The target is a YbaB/EbfC family DNA-binding protein from Streptosporangiaceae. Proteins of this family are small bacterial proteins that associate with the nucleoid.

Target sequence: MGDAPEARGKEQPVYNLDADPANWREGDLERDAERAAKIMAWVEEARDELESIVGEGEAGEGQIKVTTTADGLVRDVVVTRRAMRLDSRTLAEQLLLAVGRAQDDAERRGRAMLDEALGEVLPPGTLDLGVVEEEQGRLLRLFERP

The binder is a 71-residue minibinder, built around two helices joined by a loop.

Starting binder sequence: MSKAIKAIYEKAEETAEEQYEMLMDALDEFLDDPDLSEEEKEEAEKRVDKLVNRIKRTVFFFMVLGILLLN

Computed backbone of the complex, before any changes:
């Protein structure tokens, strides 16, 4: 477990893991309460839609098929009898390729869903997935430091 | 809130490890092939690790998104 932020003195004011989440958003008033309720309803609906996402990937000329959840967890792996004739090296390579393709597909479907849903509840430019990815990366590096 | 983020990260680690074991089990016969060099075996393990780490990153992505939207 690492704990050595690389940023200069800004580490403390902007992306402190102990930072109050309100620092990322404006303070809440009655008007903001309506917007918060709308966002919360969107989050619940998005979770339901994400649960319906199945990532699909194929390899081995269609003889190896993999499905994943929206999170990229492998759900099903189907390998045909024809694919089992591949040597071990090729079979392993094609299986892992199919998994990666299924994860790619799940990511594309999830991103498209989130982009559409966010556009319905947030003004353009208020929050985009790139900002979320940057914050995600910063937090992951904090927990995964060698 | 940092306690909640840490708990979610640790749960994602647990899920990733379960997926790693599942994928490595599926590759068991490939990894036991005596014609493979140690380098080839290590490369397969690295590929599995990379795929599993995507799961962890994706789970964490949705967690961060939820936090930003709720606040």
């Amino acid at each position: 477990m690492g704990d050595a932020p690389e940023a200069r003195g800004k580490e403390q004011p902007v992306y402190n893991l102990d930072a109050d989440p309100a620092n990322w958003r404006e303070g809440d008033l009655e008007r903001d309460a309506e917007r918060a309720a709308k966002i919360m309803a969107w989050v619940e609906e998005a979770r339901d839609e994400l649960e319906s996402i199945v990532g699909e990937g194929e390899a081995g000329e269609g003889q190896i098929k993999v499905t994943t959840t929206a999170d990229g967890l492998v759900r099903d792996v189907v390998v045909t009898r024809r694919a089992m004739r591949l040597d071990s090296r090729t079979l392993a390579e094609q299986l892992l390729l199919a998994v990666g393709r299924a994860q790619d597909d799940a990511e594309r479907r999830g991103r498209a869903m989130l982009d559409e849903a966010l556009g319905e509840v947030l003004p353009p430019g208020t929050l985009d997935l790139g900002v979320v990815e940057e914050e995600q990366g910063r937090l992951l590096r904090l927990f995964e430091r060698p | 809130m940092s306690k909640a983020i840490k708990a979610i990260y640790e749960k994602a680690e647990e899920t990733a490890e379960e997926q790693y074991e599942m994928l490595m089990d599926a590759l068991d016969e490939f990894l036991d092939d005596p014609d493979l060099s140690e380098e080839e075996k290590e490369e397969a393990e690295k590929r599995v690790d990379k795929l599993v780490n995507r799961i962890k990153r994706t789970v964490f992505f949705f967690m961060v998104l939820g936090i930003l939207l709720l606040n």

The target site is formed mostly by helices, with short strand and loop stretches. Much of it is greasy, including L50, L91, L95, L96, V132, L139, L140 and F143. Charged residues are mixed in, such as R89, D104, E107, E133 and E144, and the loop from A70 to V74 adds exposed backbone. Every structure and every binding outcome below is a computed prediction, not a measurement.

Each variant is compared with the current lead, which at first is the starting design.

## K6L and F61S

Problem: Classify the effect of K6L on helix 1 plus F61S on helix 2 on binding to the target: increased, decreased or unchanged?

Solution: Decreased, by prediction, so the current lead stays. F61 packs on the target's L129, V132, E133 and Q136; S61 keeps only a hydrogen bond to Q136. L6 still touches F143, as K6 did, but the nearby salt bridge from binder K56 to target E144 disappears. A likely reason is that serine is too small and polar to replace a phenylalanine on this greasy patch.

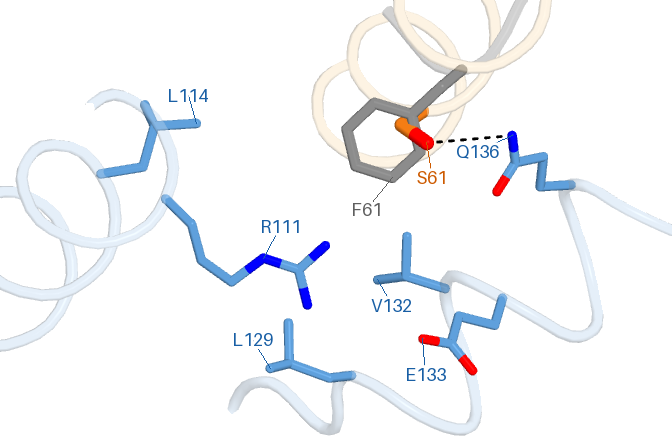
F61S in close-up, with the old side chain gray, the new one orange and target residues blue, including L129, V132, E133 and Q136. The close-ups each come from a single predicted structure, whose polar contacts are dashed; the discussion ignores those that don't recur across predictions.

## I55L and L68Y

Problem: If the binder carried I55L and L68Y, both on helix 2, how would it fare against the current lead?

Solution: Likely worse, the model predicts, and the lead is unchanged. L55 keeps the isoleucine's contacts with target G72 and L73. Y68 still reaches L127 but loses V132. Elsewhere, binder I5 gains target L139 while T15 loses L73. The bulkier, partly polar tyrosine may suit this greasy spot less well, though the contact changes are small and don't fully explain the drop.

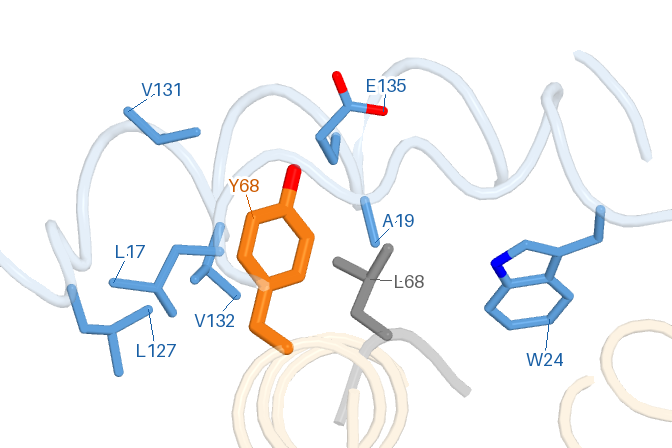
L68Y in close-up, near target residues L127 and V132.

## E17D, Q19Y, R47K and I55V

Problem: Say we engineer E17D and Q19Y into helix 1, and R47K and I55V into helix 2. Gain, loss or no real change in binding?

Solution: A large predicted loss, so this variant is dropped. In the lead, the Q19 side chain hydrogen-bonds to the backbone of target V74 and packs on L73. R47 bonds to the backbone of E93 and packs on L96, I55 covers G72 and L73, and E17 has no steady contact. The model finds no trustworthy placement for the variant, so its new contacts can't be read. One plausible factor is tyrosine's bulk where glutamine makes a polar contact.

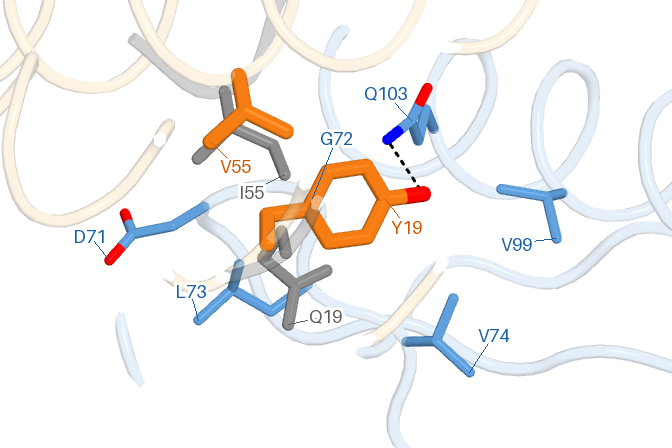
I55V and Q19Y in close-up, with target residues G72, L73 and V74.

## L27Q and F62I

Problem: Classify the effect of L27Q on helix 1 and F62I on helix 2: increased, decreased or unchanged binding?

Solution: Strongly decreased, according to the prediction; the lead holds. L27 packs on the target's A92, L95 and L96, while F62 packs on L50 and L114. With both replaced, the modelled complex is too uncertain to interpret. Glutamine is polar, so placing it among three greasy target residues probably costs something, but the pair was never separated.

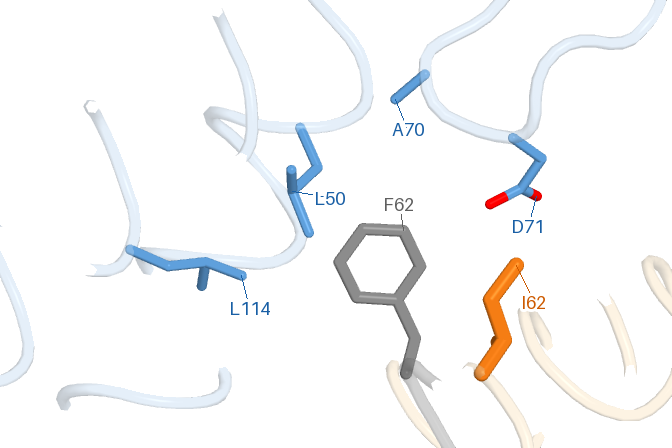
F62I in close-up, the variant laid onto the earlier design's pose, near target L50 and L114.

## I5L, K6Y and F60Y

Problem: How would the binder fare relative to the current lead with I5L and K6Y on helix 1 and F60Y on helix 2?

Solution: Likely worse, by prediction, and it isn't carried forward. L5 keeps target F143 and adds W24, but Y6 loses the steady contact K6 had with F143. Y60 holds on to L140 and F143 while giving up Q136 and L139. Binder Y9 also loses L140 and E144. The added hydroxyl on residue 60 may fit poorly among greasy neighbors, though the other two substitutions could matter as much.

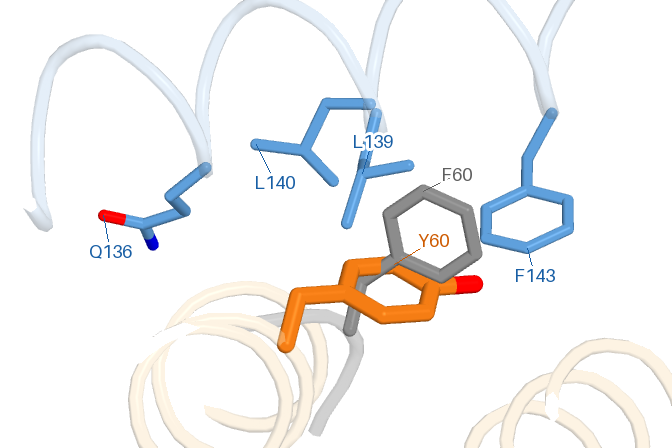
F60Y in close-up, with target residues Q136, L139, L140 and F143.

## E40Q and R57N

Problem: Gain, loss or no real change if we engineer E40Q and R57N into helix 2?

Solution: A large loss is predicted, leaving the lead in place. E40 forms a salt bridge with target R89. R57 packs on L140, and its backbone hydrogen-bonds to Q136. The variant gives no dependable pose to compare. Glutamine has no charge, so it can't replace the salt bridge to R89, which probably contributes to the loss; the shorter asparagine may too.

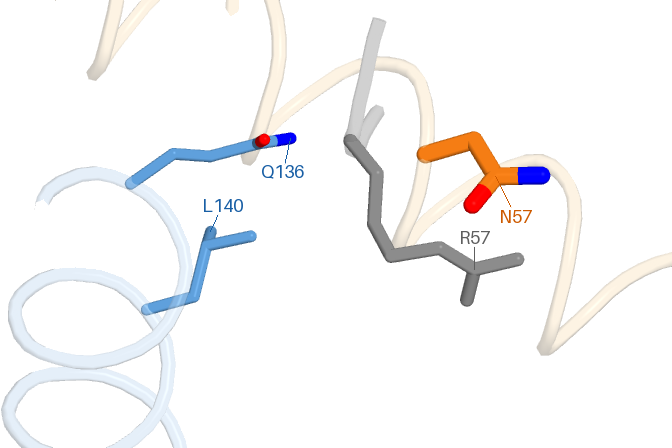
R57N in close-up, the variant laid onto the earlier design's pose, with target Q136 and L140.

## R57K and G66F

Problem: Classify the effect of R57K and G66F, both on helix 2: increased, decreased or unchanged?

Solution: Increased, the model predicts, and this variant becomes the current lead. K57 retains everything R57 had: the backbone hydrogen bond to target Q136 and the packing on L140. G66 had no steady contact, whereas F66 packs on W42 and V43. The new aromatic surface against those greasy residues is the most visible change and a reasonable source of the gain, although the two substitutions were tested together.

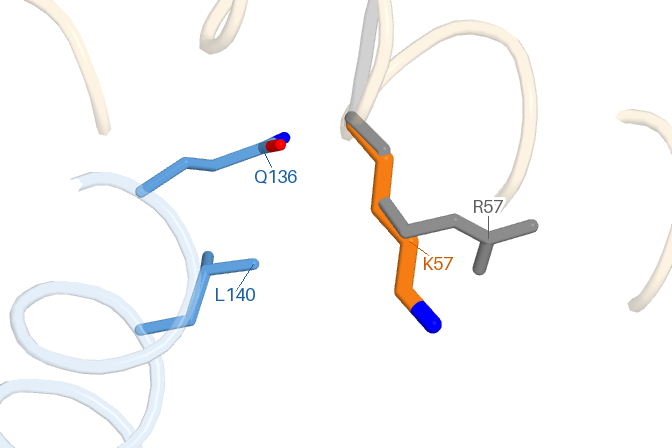
R57K in close-up, with target residues Q136 and L140.

## Q19F, A26I and I55V

Problem: With Q19F and A26I on helix 1 and I55V on helix 2, how would the binder compare with the current lead?

Solution: Likely far worse, as predicted, so it is set aside. Q19 packs on target L73 and hydrogen-bonds through its side chain to V74's backbone; I55 packs on G72 and L73; A26 makes no steady contact. The model can't place this variant reliably. Phenylalanine can't make glutamine's side-chain hydrogen bond, which fits the drop, but three changes at once leave the cause open.

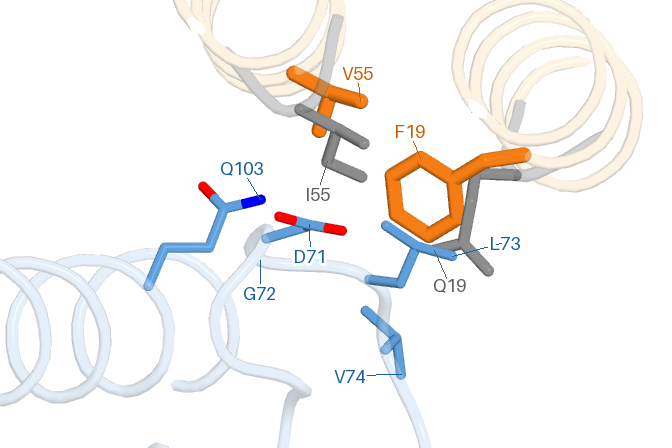
Q19F and I55V in close-up, the variant laid onto the earlier design's pose, near target G72, L73 and V74.

## M22K, F30Y and F61R

Problem: Say we put M22K and F30Y on helix 1 and F61R on helix 2. Gain, loss or no real change?

Solution: A large predicted loss; the lead stands. M22 packs on the target's V74, F30 on L91 and A92, and F61 on L129, V132, E133 and Q136. No clear binding mode emerges for the variant. Two of the new residues bring positive charge to places where the lead uses greasy side chains, and that is the likeliest problem.

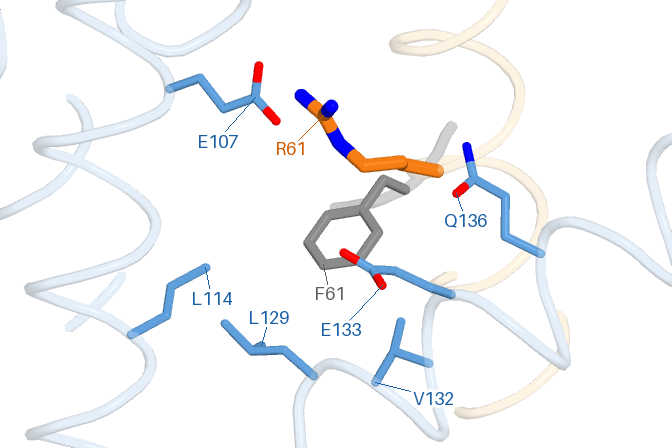
F61R in close-up, the variant laid onto the earlier design's pose, with target L129, V132, E133 and Q136.

## I5A, L51Q, V64L and L68M

Problem: Classify the effect of I5A on helix 1 with L51Q, V64L and L68M on helix 2: increased, decreased or unchanged?

Solution: Increased, by prediction, and the variant takes over as the current lead. A5 keeps target F143 and adds L139. Q51 loses packing on L96 but hydrogen-bonds to its backbone, while still packing on V99 and keeping its own backbone bond to Q103. L64 adds Q136 and L139 to V132 and E135. M68 keeps L127 and V132 and adds E135. The larger residue 64 may help by covering more greasy surface, but no single change can claim the gain.

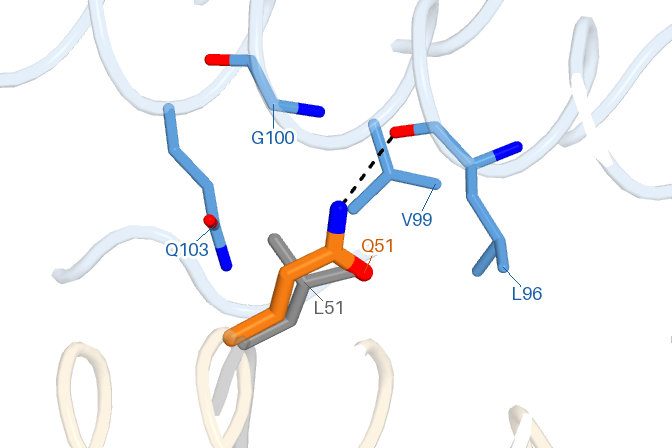
L51Q in close-up, with target residues L96, V99 and Q103.

## K6E, F30L and D33A

Problem: How would the binder fare against the current lead with K6E and F30L on helix 1 and D33A in the loop?

Solution: Likely far worse, the prediction says, so the lead is kept. E6 still packs on target F143. F30 had packed on M84, L91, A92 and L95, with a backbone hydrogen bond to S88; L30 only grazes its neighbors and loses that bond. D33 had bonded to S88, and A33 has no steady contact. Alanine has no polar group to replace aspartate's, a plausible part of the loss.

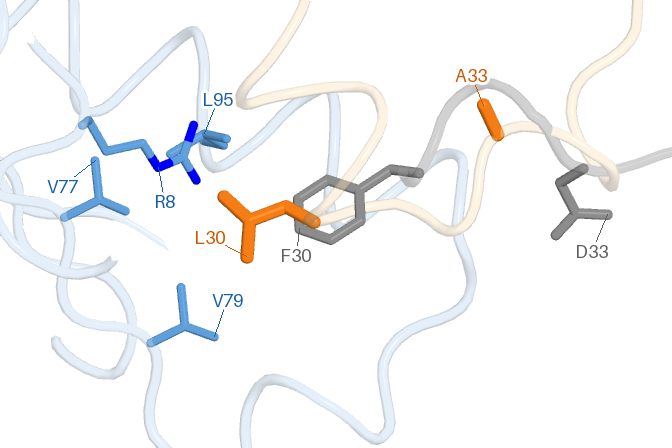
F30L and D33A in close-up, the old binder laid onto the new pose, with target V77, V79 and L95.

## K57L, F62V and L69V

Problem: Gain, loss or no real change from K57L, F62V and L69V, all on helix 2?

Solution: A large loss, as modelled, and the lead doesn't move. K57 packs on target L140 and bonds to Q136 through its backbone. F62 covers L50, A70, D71 and L114, while L69 covers W42, V43 and L127. The variant's pose can't be trusted. Valine is smaller than either residue it replaces, so lost packing is a fair inference.

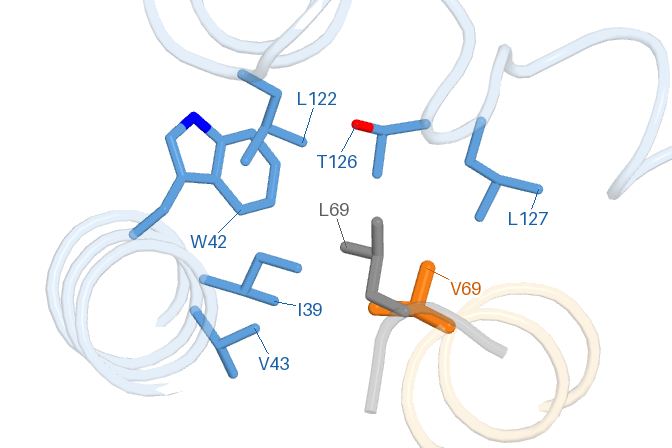
L69V in close-up, the variant laid onto the earlier design's pose, near target W42, V43 and L127.

## A26I, R47K and F62Y

Problem: Classify the effect of A26I on helix 1 with R47K and F62Y on helix 2: increased, decreased or unchanged?

Solution: Increased, the model predicts, making this the current lead. I26 now lightly touches target V77 and L95, where A26 had no steady contact. K47 packs on L96 just as R47 did. Y62 keeps L50, D71 and L114 but loses A70. Tyrosine preserves the aromatic ring while adding a polar group, which may suit a spot with both leucines and an aspartate. The contacts alone don't clearly account for the gain.

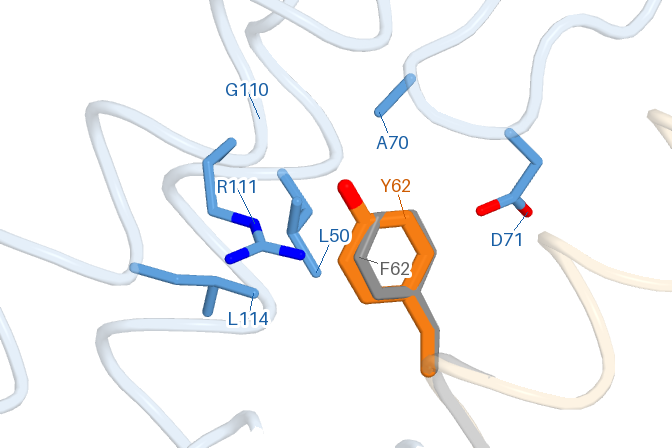
F62Y in close-up, with target residues L50, A70, D71 and L114.

## K6L and R54Y

Problem: Relative to the current lead, how would a binder with K6L on helix 1 and R54Y on helix 2 do?

Solution: Likely far worse, by prediction; it goes no further. K6 packs on target F143. R54 packs on Q103 and D104 and forms salt bridges with D104 and E107. The model doesn't settle on a pose for the variant. Tyrosine lacks arginine's positive charge, so those two salt bridges can't be kept, a likely contributor.

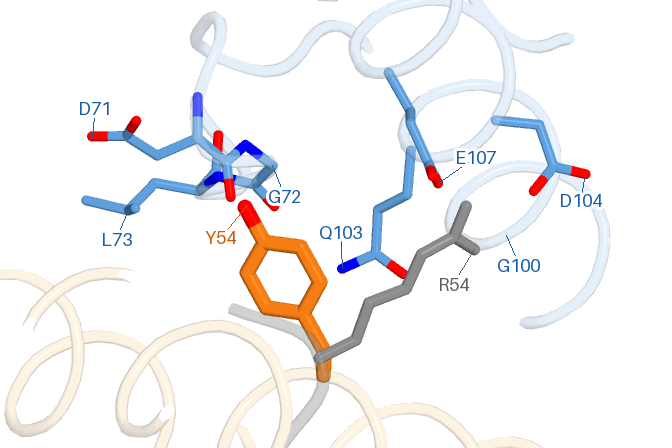
R54Y in close-up, the variant laid onto the earlier design's pose, with target Q103, D104 and E107.

## Q19I and D33T

Problem: Say we engineer Q19I into helix 1 and D33T into the loop. Gain, loss or no real change?

Solution: A large predicted loss, so the lead remains. Q19 packs on target L73 and V74 and bonds to V74's backbone, while D33 packs on and hydrogen-bonds to S88. The variant's placement is unresolved. Isoleucine can't hydrogen-bond through its side chain, so losing the link to V74 is one probable cost; the role of threonine is unclear.

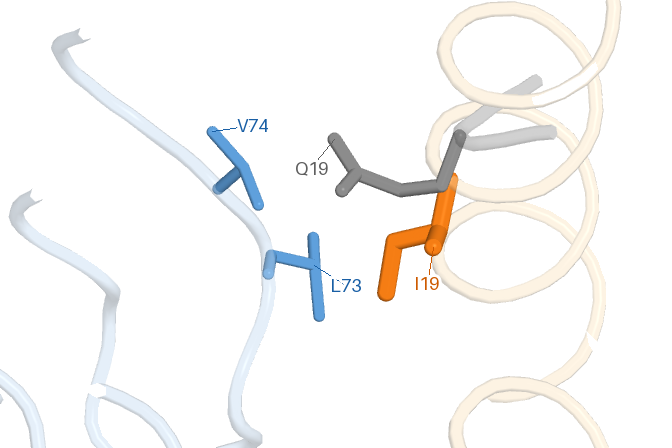
Q19I in close-up, the variant laid onto the earlier design's pose, with target L73 and V74.

## L23D, L36T, E40I and F61L

Problem: Classify the effect of L23D on helix 1, L36T in the loop, and E40I and F61L on helix 2: increased, decreased or unchanged?

Solution: Strongly decreased, as predicted, and the lead is untouched. L23 packs on target V74, L36 on S88 and R89, and F61 on V132, E133 and Q136, while E40 pairs with R89. No reliable complex comes out of the model. Isoleucine is uncharged and can't pair with R89, a probable factor among four.

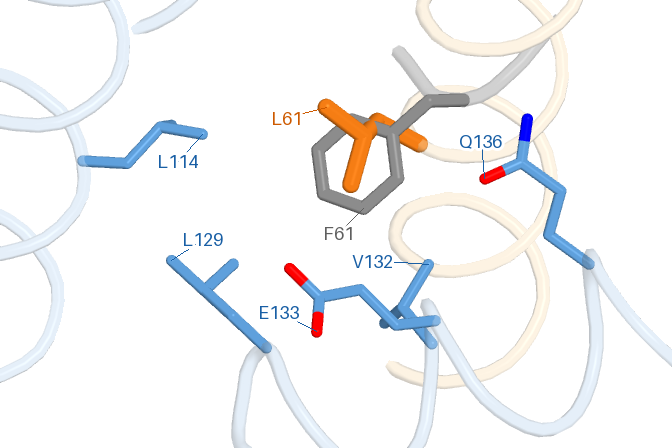
F61L in close-up, the variant laid onto the earlier design's pose, near target V132, E133 and Q136.

## Y9I, F30E, K57R and Y62E

Problem: How would the binder compare with the current lead carrying Y9I and F30E on helix 1 and K57R and Y62E on helix 2?

Solution: Likely far worse, the model suggests, so it is passed over. I9 keeps target F143 but loses L140 and E144. E30 keeps L91, touches S88 and gives up M84, A92 and L95. R57 retains its backbone bond to Q136 but not L140. E62 still packs on L50, yet now sits close to D71. Two negative charges near each other should repel, which probably hurts.

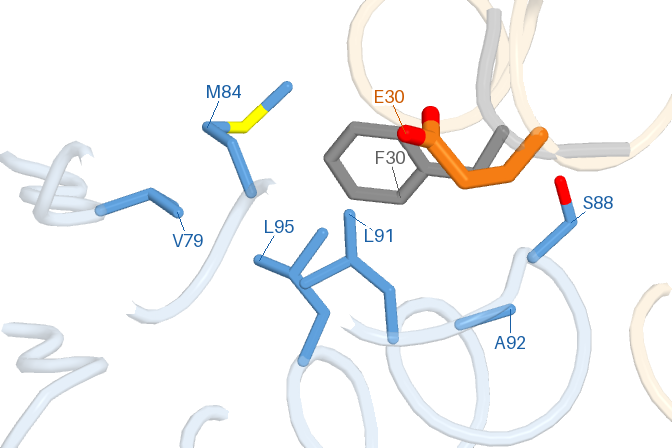
F30E in close-up, with target residues M84, S88, L91, A92 and L95.

## M22R, F30L, F66M and L70F

Problem: Gain, loss or no real change from M22R and F30L on helix 1 and F66M and L70F on helix 2?

Solution: A large loss, by prediction; the lead survives. The whole binder shifts on the target. R22 moves from V74 to Q136, and L30 leaves its greasy neighbors for F143. M66 and F70 have no steady contacts, although F66 had packed on W42, V43, A46, R47 and L50, and L70 on V43. The salt bridge from E40 to R89 is lost too. Losing the aromatic rings at 30 and 66 may loosen the original fit, but the shift blurs each residue's part.

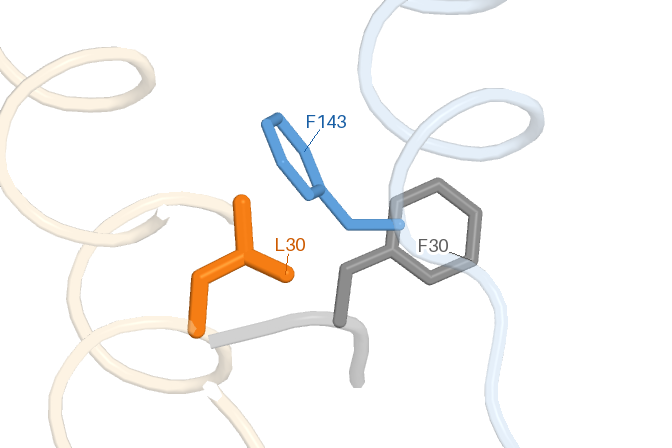
F30L in close-up, the old binder laid onto the new pose, with target F143.

## Q19F and F61R

Problem: Classify the effect of Q19F on helix 1 and F61R on helix 2: increased, decreased or unchanged?

Solution: Strongly decreased, the prediction says, and the lead is retained. Q19 bonds to the backbone of target V74 and packs on L73 and V74; F61 packs on V132, E133 and Q136. The variant has no pose worth reading in detail. The swap removes a polar side chain at 19 and a greasy one at 61, so each position probably loses the chemistry it was using.

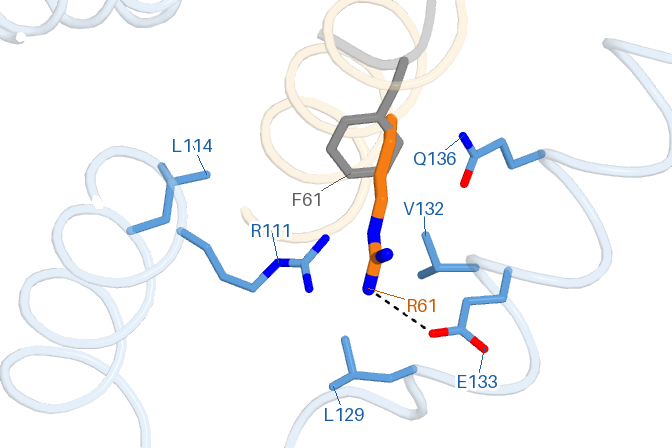
F61R in close-up, with target residues V132, E133 and Q136.

## What this target wants

The best design overall is the variant that added A26I, R47K and F62Y to the earlier gains. It is predicted to be far better than the starting binder.

Final binder sequence: MSKAAKAIYEKAEETAEEQYEMLMDILDEFLDDPDLSEEEKEEAEKKVDKQVNRIKKTVFFYMLLFIMLLN

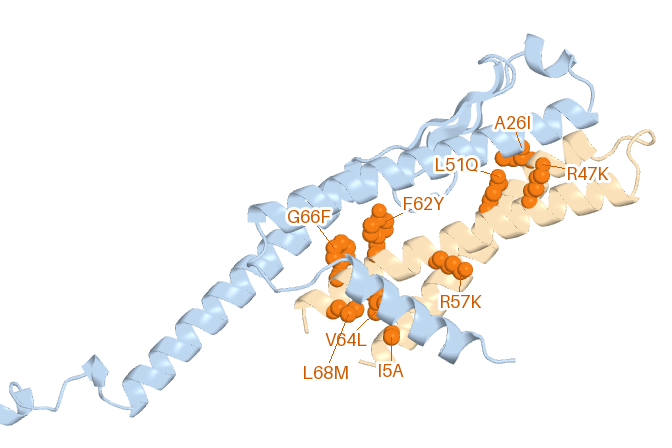
The whole final complex, target pale blue and binder pale orange, with side chains that differ from the start as orange spheres.

Every variant combined at least two substitutions, so these lessons are what the predictions favor, not proof for any single position.

On helix 2, the predictions favor aromatic residues at 60, 61, 62 and 66. F61 lost ground as serine, arginine or leucine. Position 62 did well as phenylalanine or tyrosine, but not in variants with isoleucine, valine or glutamate. A long, positively charged residue suits 57, and a medium-sized greasy one suits 64, 68 and 69.

On helix 1, phenylalanine at 30 looks best among target M84, L91, A92 and L95, and a greasy residue suits 27. Glutamine at 19 seems valuable for its bond to V74's backbone: tyrosine, phenylalanine and isoleucine all appeared in variants that fell sharply.

Charge needs matching. E40 suits target R89, R54 suits D104 and E107, and K56 suits E144, while D33 offers S88 a polar partner. What to avoid is charge or small polar groups on the greasy patches, negative charge near D71, and trimming the large side chains that cover the site.